# Refining a minibinder against a Solitalea DUF4468 protein

Our target was a DUF4468 domain-containing protein from Solitalea.

Target sequence: MIKKYCITLKRIAMKKLVISLTGGLFFYLSLINSSNAQVILPEVTVTGSNSYITLNEKLYKTFNHIFKEASDIKWYGVDKNFVAKFMMNEQKNQVAFTKNGTMIYHLTYGFEKNLPKDVRAQVKRRYFDYTIMSVVNLKQDNRNIWLINLHDAVNIIGLRVEDGSMDEMEKYFKQTNEAVAAYK

Starting minibinder: MDDDFFDDDLLDELADFMDDKIPLKMIIMVVFYIMLRQGGINPKMEKKLEKRLREEIKKEKEERKQ

Modelled complex:
């Protein structure tokens, strides 16, 4: 695989288009070998240092297969693991992978409108006087969990919703300098 | 979308010490701390919750070294 042409599938699609349009002569010679367009691997910021490494090709292909609509992608190296922070469907996303492409977790940040209809209805039935301030969808190991920040006039609640179950994980007073103890 | 969810070091630190399996409970704890901080808890409580969370992360790290 040749490294001179920097392209990801979505961010690569823009770079592939630019390379195709601007570097035609050298690309013409590469086409004689009947190969696909070159994949240029993104830089990875190594956390805790001022250094960069190149994302491995397997992980890059795995990411692009799963997150085909991702944009504004930034990669971070965290010890032996990799974190991608990106936009998809107008939502902020963060995903962690092992170097071998196994997903460790996937977070999607959002608001009330991003809740599935059944989850939103379940929350509104029990917490009808609360405002849904923000939500996060957490996926790990085939589990699909909704984490919900609820406010009323006096309380802040961290609510966990998974497969119809609701648990109040955290609770605090909103308008004083003192919090109620967290509930699990 | 200028949200500071992308820059939270606690999620990065959590990924730093674990091979390929972060306990779900710990991910949830970190996410709730971030969400509550953004929802405007007072600084005294924010500091107390962060301390609790970092102690739980340290405890998990020690248990995995056994």

Every structure and every effect on binding was computed, and none was measured.

## Trial 1: D8->E + V31->F

Within the binder, the D8->E + V31->F change sharply decreased predicted affinity. Let's look first at V31, on the binder's second helix, which had nestled among target L107, V136 and L147. Phenylalanine held on to L147 alone, and the binder shifted. Meanwhile, loop residue 8 traded a glancing contact with target K85 for one with Y76.

We might infer that the ring was too bulky for a site suited to valine, although the two substitutions were not tested apart. The starting design remained our baseline, the best design so far.

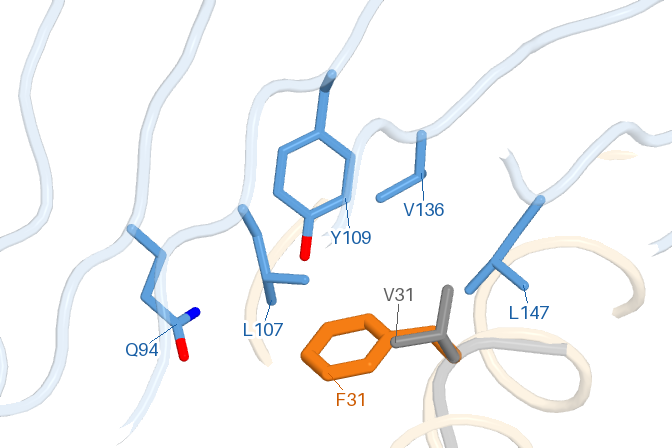
V31->F is shown near target L107, V136 and L147, with the old side chain in gray, the new one in orange and the target's residues in blue. These views use one predicted model apiece and draw its polar contacts as dashes; the description keeps to bonds found in a majority of the models.

## Trial 2: D2->I + L24->V + V31->K + F32->L

Introducing D2->I + L24->V + V31->K + F32->L greatly lowered predicted affinity. Loop residue 2 lost only a faint contact with target K92, but the rest lay on the second helix. Valine at 24 let go of target L138 and I145, and leucine at 32 no longer reached target L159 or E170. Lysine at 31 hydrogen-bonded to target Y109 but gave up V136, bringing a charge into oily surroundings.

The binder moved, and thinner hydrophobic packing was a plausible cause, though no single substitution could be blamed. We kept the baseline.

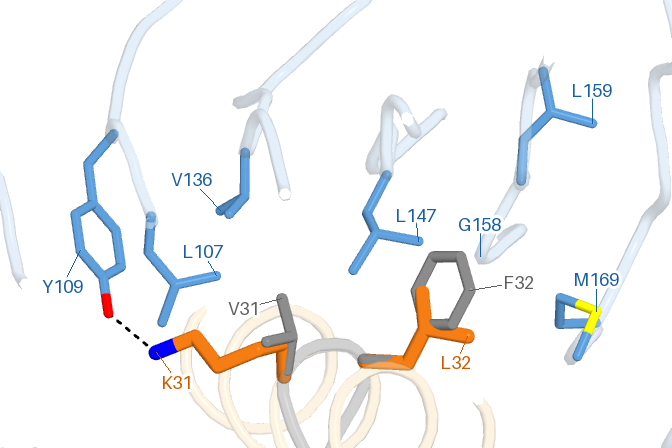
F32->L and V31->K are shown with target L107, Y109, V136, L147 and M169.

## Trial 3: D20->S

With D20->S in place, the target was predicted to be engaged about as well as by the baseline. This aspartate, in the loop between the binder's first two helices, had no lasting partner, and serine merely grazed target T98 and I104. Its charge apparently mattered little, and the substitution was not retained.

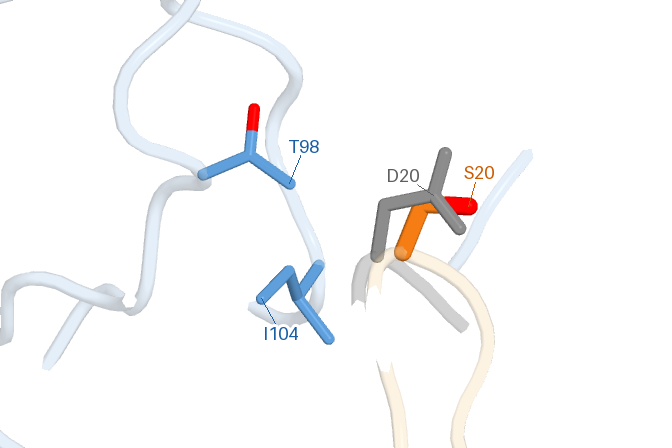
D20->S is shown beside target T98 and I104.

## Trial 4: D2->P + R52->E

The D2->P + R52->E pair was essentially neutral for predicted affinity. Proline dropped the light touch on target K92. On the binder's third helix, R52 had formed a salt bridge with target E170, and reversing its charge removed it.

You might have expected a penalty. Perhaps the bridge was worth little, as is common when water competes for the charges, or perhaps a new one between binder K21 and target D141 compensated. The baseline stood.

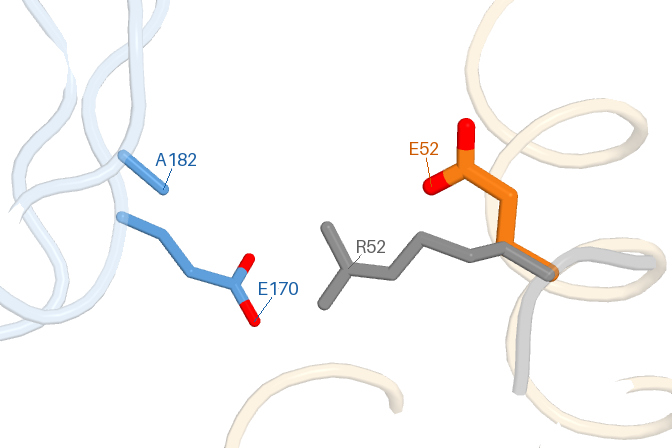
R52->E is shown with target E170 and A182.

## Trial 5: G39->N

Within the binder, the G39->N change left predicted affinity about where it was. Glycine, late in the second helix, had only brushed target N149 and H151. Asparagine made a hydrogen bond to target S134 instead, while binder R52 lost its salt bridge. So there was room for a side chain here, but this one brought no net benefit and was set aside.

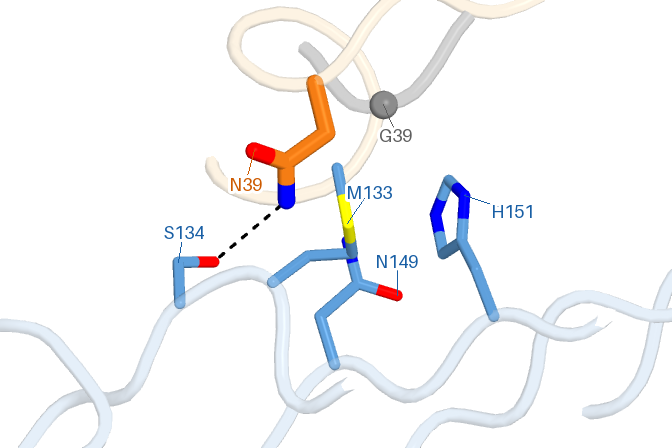
G39->N is shown among target M133, S134, N149 and H151.

## Trial 6: D7->G + K21->P

Introducing D7->G + K21->P kept predicted affinity roughly level. Both positions lay in binder loops. D7 had just skimmed target K85, and glycine made no persistent contact; neither did lysine or proline at 21. Glycine loosens a backbone and proline stiffens it, but with so little interface involved, the pair seemed to matter little. The baseline was unchanged.

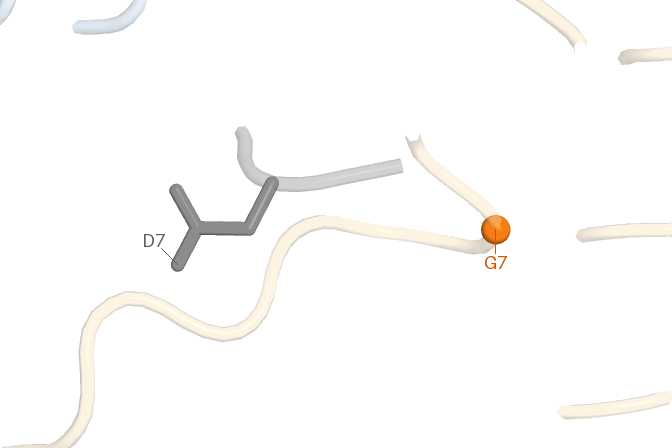
D7->G is shown with the old binder laid onto the new pose and no target residue near enough to draw.

## Trial 7: F5->I

With F5->I in place, modelled binding was about as good as the baseline's. In the binder's opening loop, phenylalanine had leaned against target Y109, and isoleucine did the same. That suggested a hydrophobic side chain was enough, with no need for a ring. We stayed with F5.

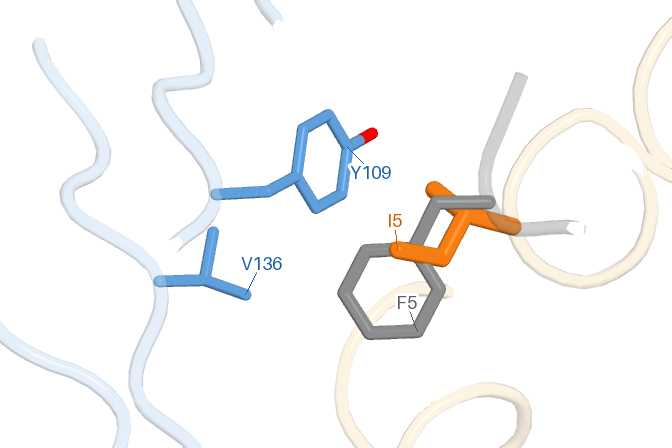
F5->I is shown next to target Y109 and V136.

## Trial 8: D12->Y + I27->G

The D12->Y + I27->G pair reduced predicted affinity. On the first helix, tyrosine simply preserved the aspartate's contact with target V78. On the second, glycine abandoned target Y105 and L138, and nearby binder L24 lost L138 as well.

Glycine leaves a gap and tends to weaken helices, so I27->G was the likelier cause, though it was not isolated. Neither substitution went forward.

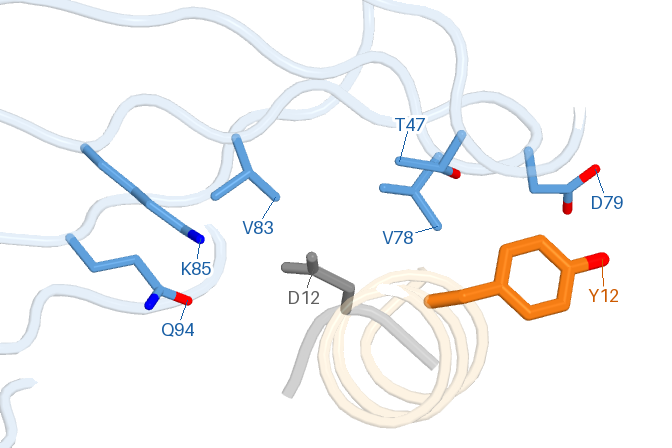
D12->Y is shown near target V78, D79, K85 and Q94.

## Trial 9: M18->L + I28->A + V31->I + L36->E

Within the binder, the M18->L + I28->A + V31->I + L36->E change decreased predicted affinity. Leucine at 18, on the first helix, retained the backbone hydrogen bond to target N81, and isoleucine at 31 kept valine's partners. Alanine at 28 still met target L147 but exchanged R160 for M169. Glutamate at 36 left target Y172, touched I156 and hydrogen-bonded to N149 and H151.

Notice that binder L24 and M35 also lost contacts. The new hydrogen bonds may have been outweighed by looser packing along the second helix. The baseline stayed.

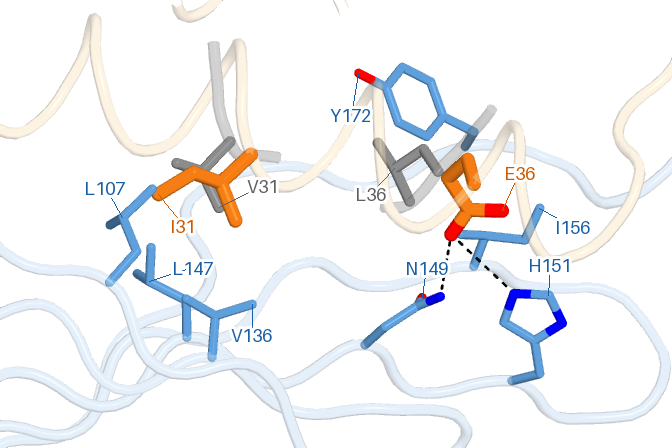
V31->I and L36->E are shown with target L107, V136, L147, N149, H151 and Y172.

## Trial 10: L24->M + R52->Q

Introducing L24->M + R52->Q made little difference to predicted affinity. Although the binder shifted, flexible methionine reproduced leucine's contacts with target L138, Q140, R143 and I145. Glutamine at 52 gave up the salt bridge to target E170, so once again that bridge looked dispensable. We did not adopt the pair.

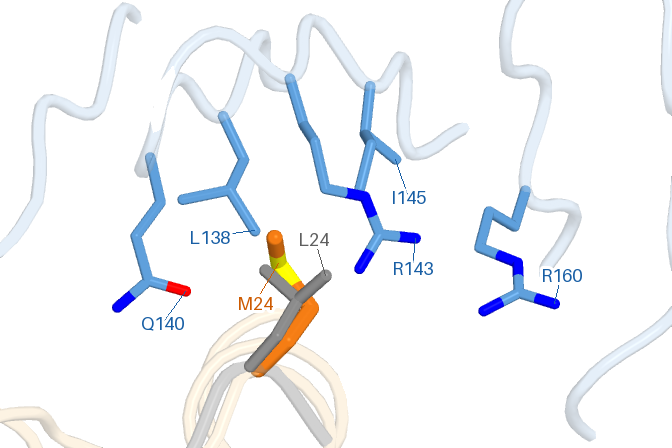
L24->M is shown against target L138, Q140, R143 and I145.

## Trial 11: F6->L + D16->N

With F6->L + D16->N in place, predicted engagement of the target roughly matched the baseline's. Loop residue F6 had rested against target K85 and K92, with a backbone hydrogen bond to K85; leucine lay against Y109 instead. On the first helix, D16 had sat close to target D79, negative beside negative. Asparagine removed that pairing but made only slight contact with V78 and D79.

A loss and a gain may have cancelled, or both may have been small. The baseline held.

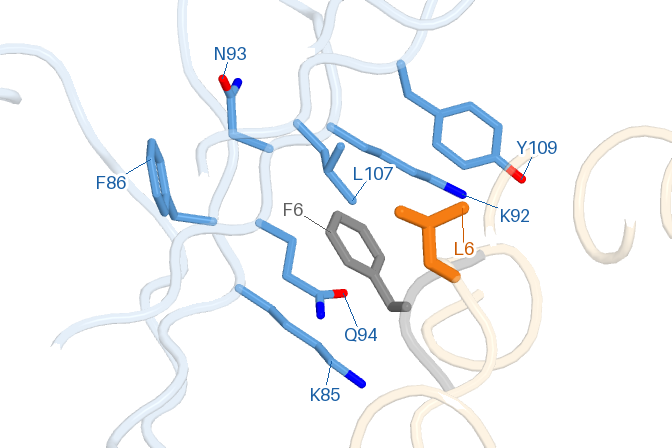
F6->L is shown with target K85, K92, Q94, L107 and Y109.

## Trial 12: D16->S

The D16->S substitution enhanced predicted affinity. Serine removed the negative charge beside target D79 and settled against target V78. The binder repositioned, with its M35 reaching target S134 and its R52 losing the salt bridge.

Relief of repulsion was a reasonable inference, but remember that asparagine had also removed the charge, with no net gain. Serine's smaller size may have helped, or F6->L may have masked a benefit earlier. This design became the baseline.

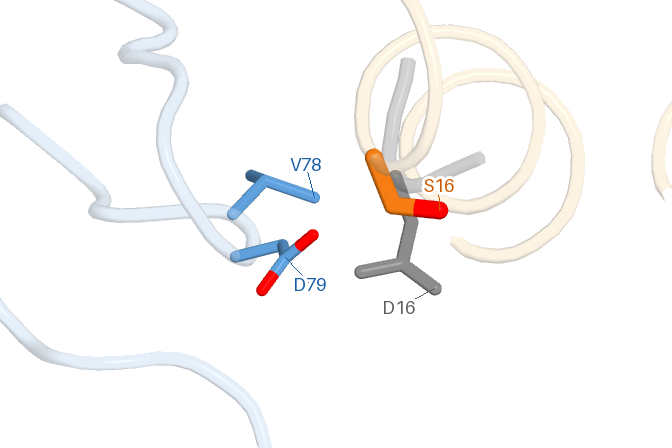
D16->S is shown beside target V78 and D79.

## Trial 13: D12->P + M18->A + K21->N + F32->R

Within the binder, the D12->P + M18->A + K21->N + F32->R change decreased predicted affinity. Proline at 12 kept target V78 and added T47, though proline can strain a helix. Alanine at 18 lost target I104 and the backbone hydrogen bond to N81, while position 21 still had no regular partner.

Arginine at 32 gained a salt bridge with target E170 but withdrew from L147, G158 and L159, and the binder shifted. As with leucine earlier, replacing this ring cost hydrophobic contact, which may have contributed to the decline. The D16->S design remained the baseline.

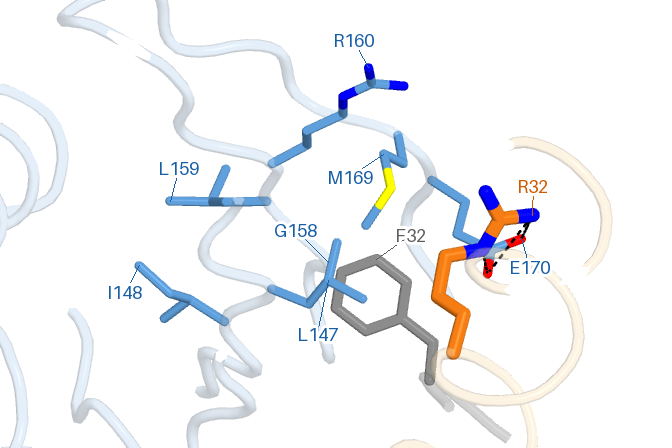
F32->R is shown with target L147, G158, L159, M169 and E170.

## Trial 14: I22->V + G39->E

Introducing I22->V + G39->E raised predicted affinity. Valine, in the loop before the second helix, stayed against target I104 and added a backbone hydrogen bond to Q140. Where glycine had scarcely reached target H151, glutamate hydrogen-bonded to both N149 and H151 and lay along I156. As the binder shifted, its K25 and I28 picked up target Y183.

Glutamate's extra length and charge may have suited this polar patch better than asparagine had, but we could not separate its effect from valine's. Both entered the baseline.

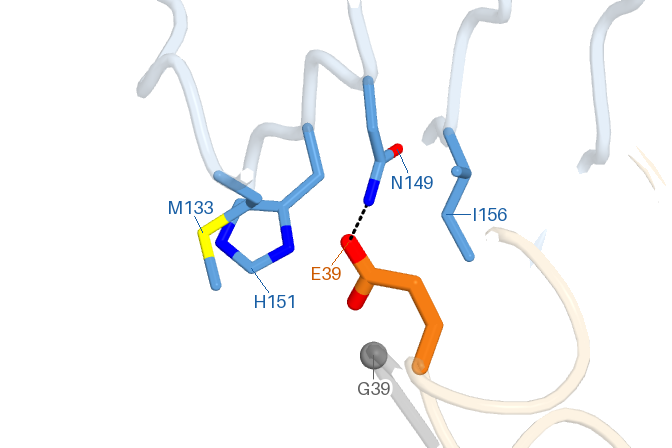
G39->E is shown with target N149, H151 and I156.

## Trial 15: L11->F + A15->L + L24->T + N42->P

With L11->F + A15->L + L24->T + N42->P in place, the target was predicted to be engaged better than by the baseline. On the first helix, phenylalanine at 11 kept target L107 and added Q94, while leucine at 15 spread across target V78, A96, I104 and Y105. These positions lost backbone hydrogen bonds to Y105 and N81, respectively.

Threonine at 24 surrendered target L138 and I145 but hydrogen-bonded to Q140 and R143, which the similarly sized valine's side chain could not do. Loop proline 42 stayed against target N177 and lost a backbone hydrogen bond to Y172.

Fuller packing and a polar match at 24 were plausible explanations, but the credit belonged to the set. All four joined the baseline.

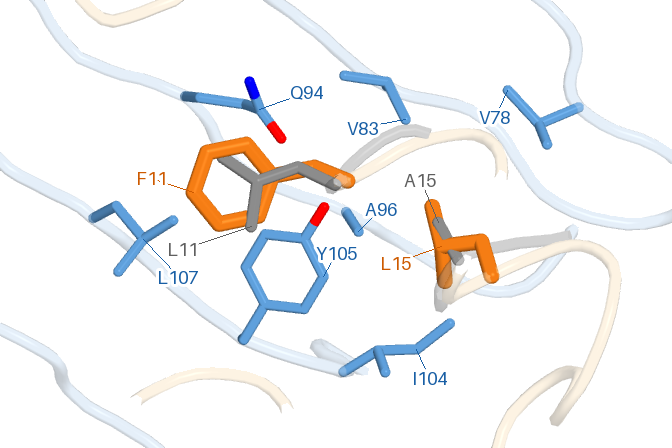
A15->L and L11->F are shown with target V78, Q94, A96, I104, Y105 and L107.

## Trial 16: K61->R

The K61->R substitution was about neutral for predicted affinity. Far along the third helix, neither side chain made sustained contact with the target, and the positive charge was conserved. We left the baseline as it was.

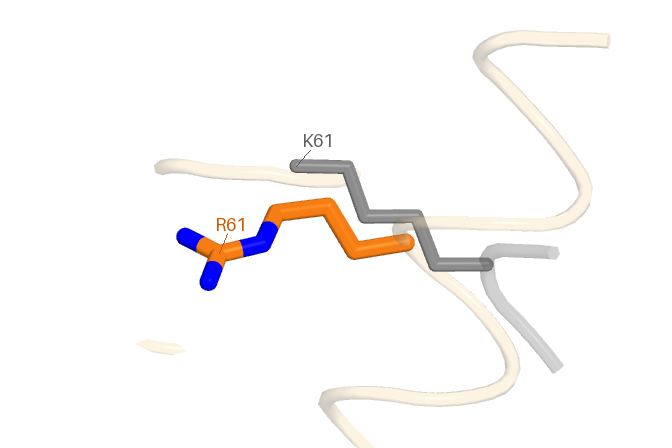
K61->R is shown with no target residue near enough to draw.

## What this target wants

The best design came from trial 15 and carried L11->F + A15->L + D16->S + I22->V + L24->T + G39->E + N42->P. Its predicted binding was far better than the starting design's, and its interface was modelled with confidence.

Final sequence: MDDDFFDDDLFDELLSFMDDKVPTKMIIMVVFYIMLRQEGIPPKMEKKLEKRLREEIKKEKEERKQ

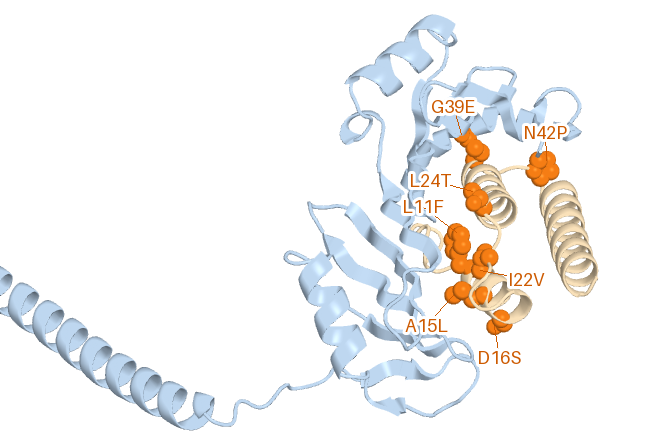
The whole final complex is shown with the target in pale blue, the binder in pale orange and the side chains that differ from the start as orange spheres.

So what should you take away? The predictions favored a hydrophobic face on the binder's second helix, with I27, I28, V31, F32 and M35 covering the target's strands around L107, V136, L138 and L147. A compact side chain at 31 and a ring at 32 looked safest, although their replacements always came with other substitutions. On the first helix, the best design used large hydrophobic residues at 11 and 15, against target L107, V78 and I104.

Around that core, the predictions favored a small, uncharged residue at binder position 16, the only gain traced to a single substitution. Improved designs also offered hydrogen-bonding partners, with binder T24 facing target Q140 and R143, and binder E39 facing target N149 and H151. The salt bridge from binder R52 appeared optional.

Finally, the predictions argued against an aspartate beside target D79 and, more tentatively, against hollowing out, crowding or charging the second helix's hydrophobic face, even in exchange for a new hydrogen bond or salt bridge.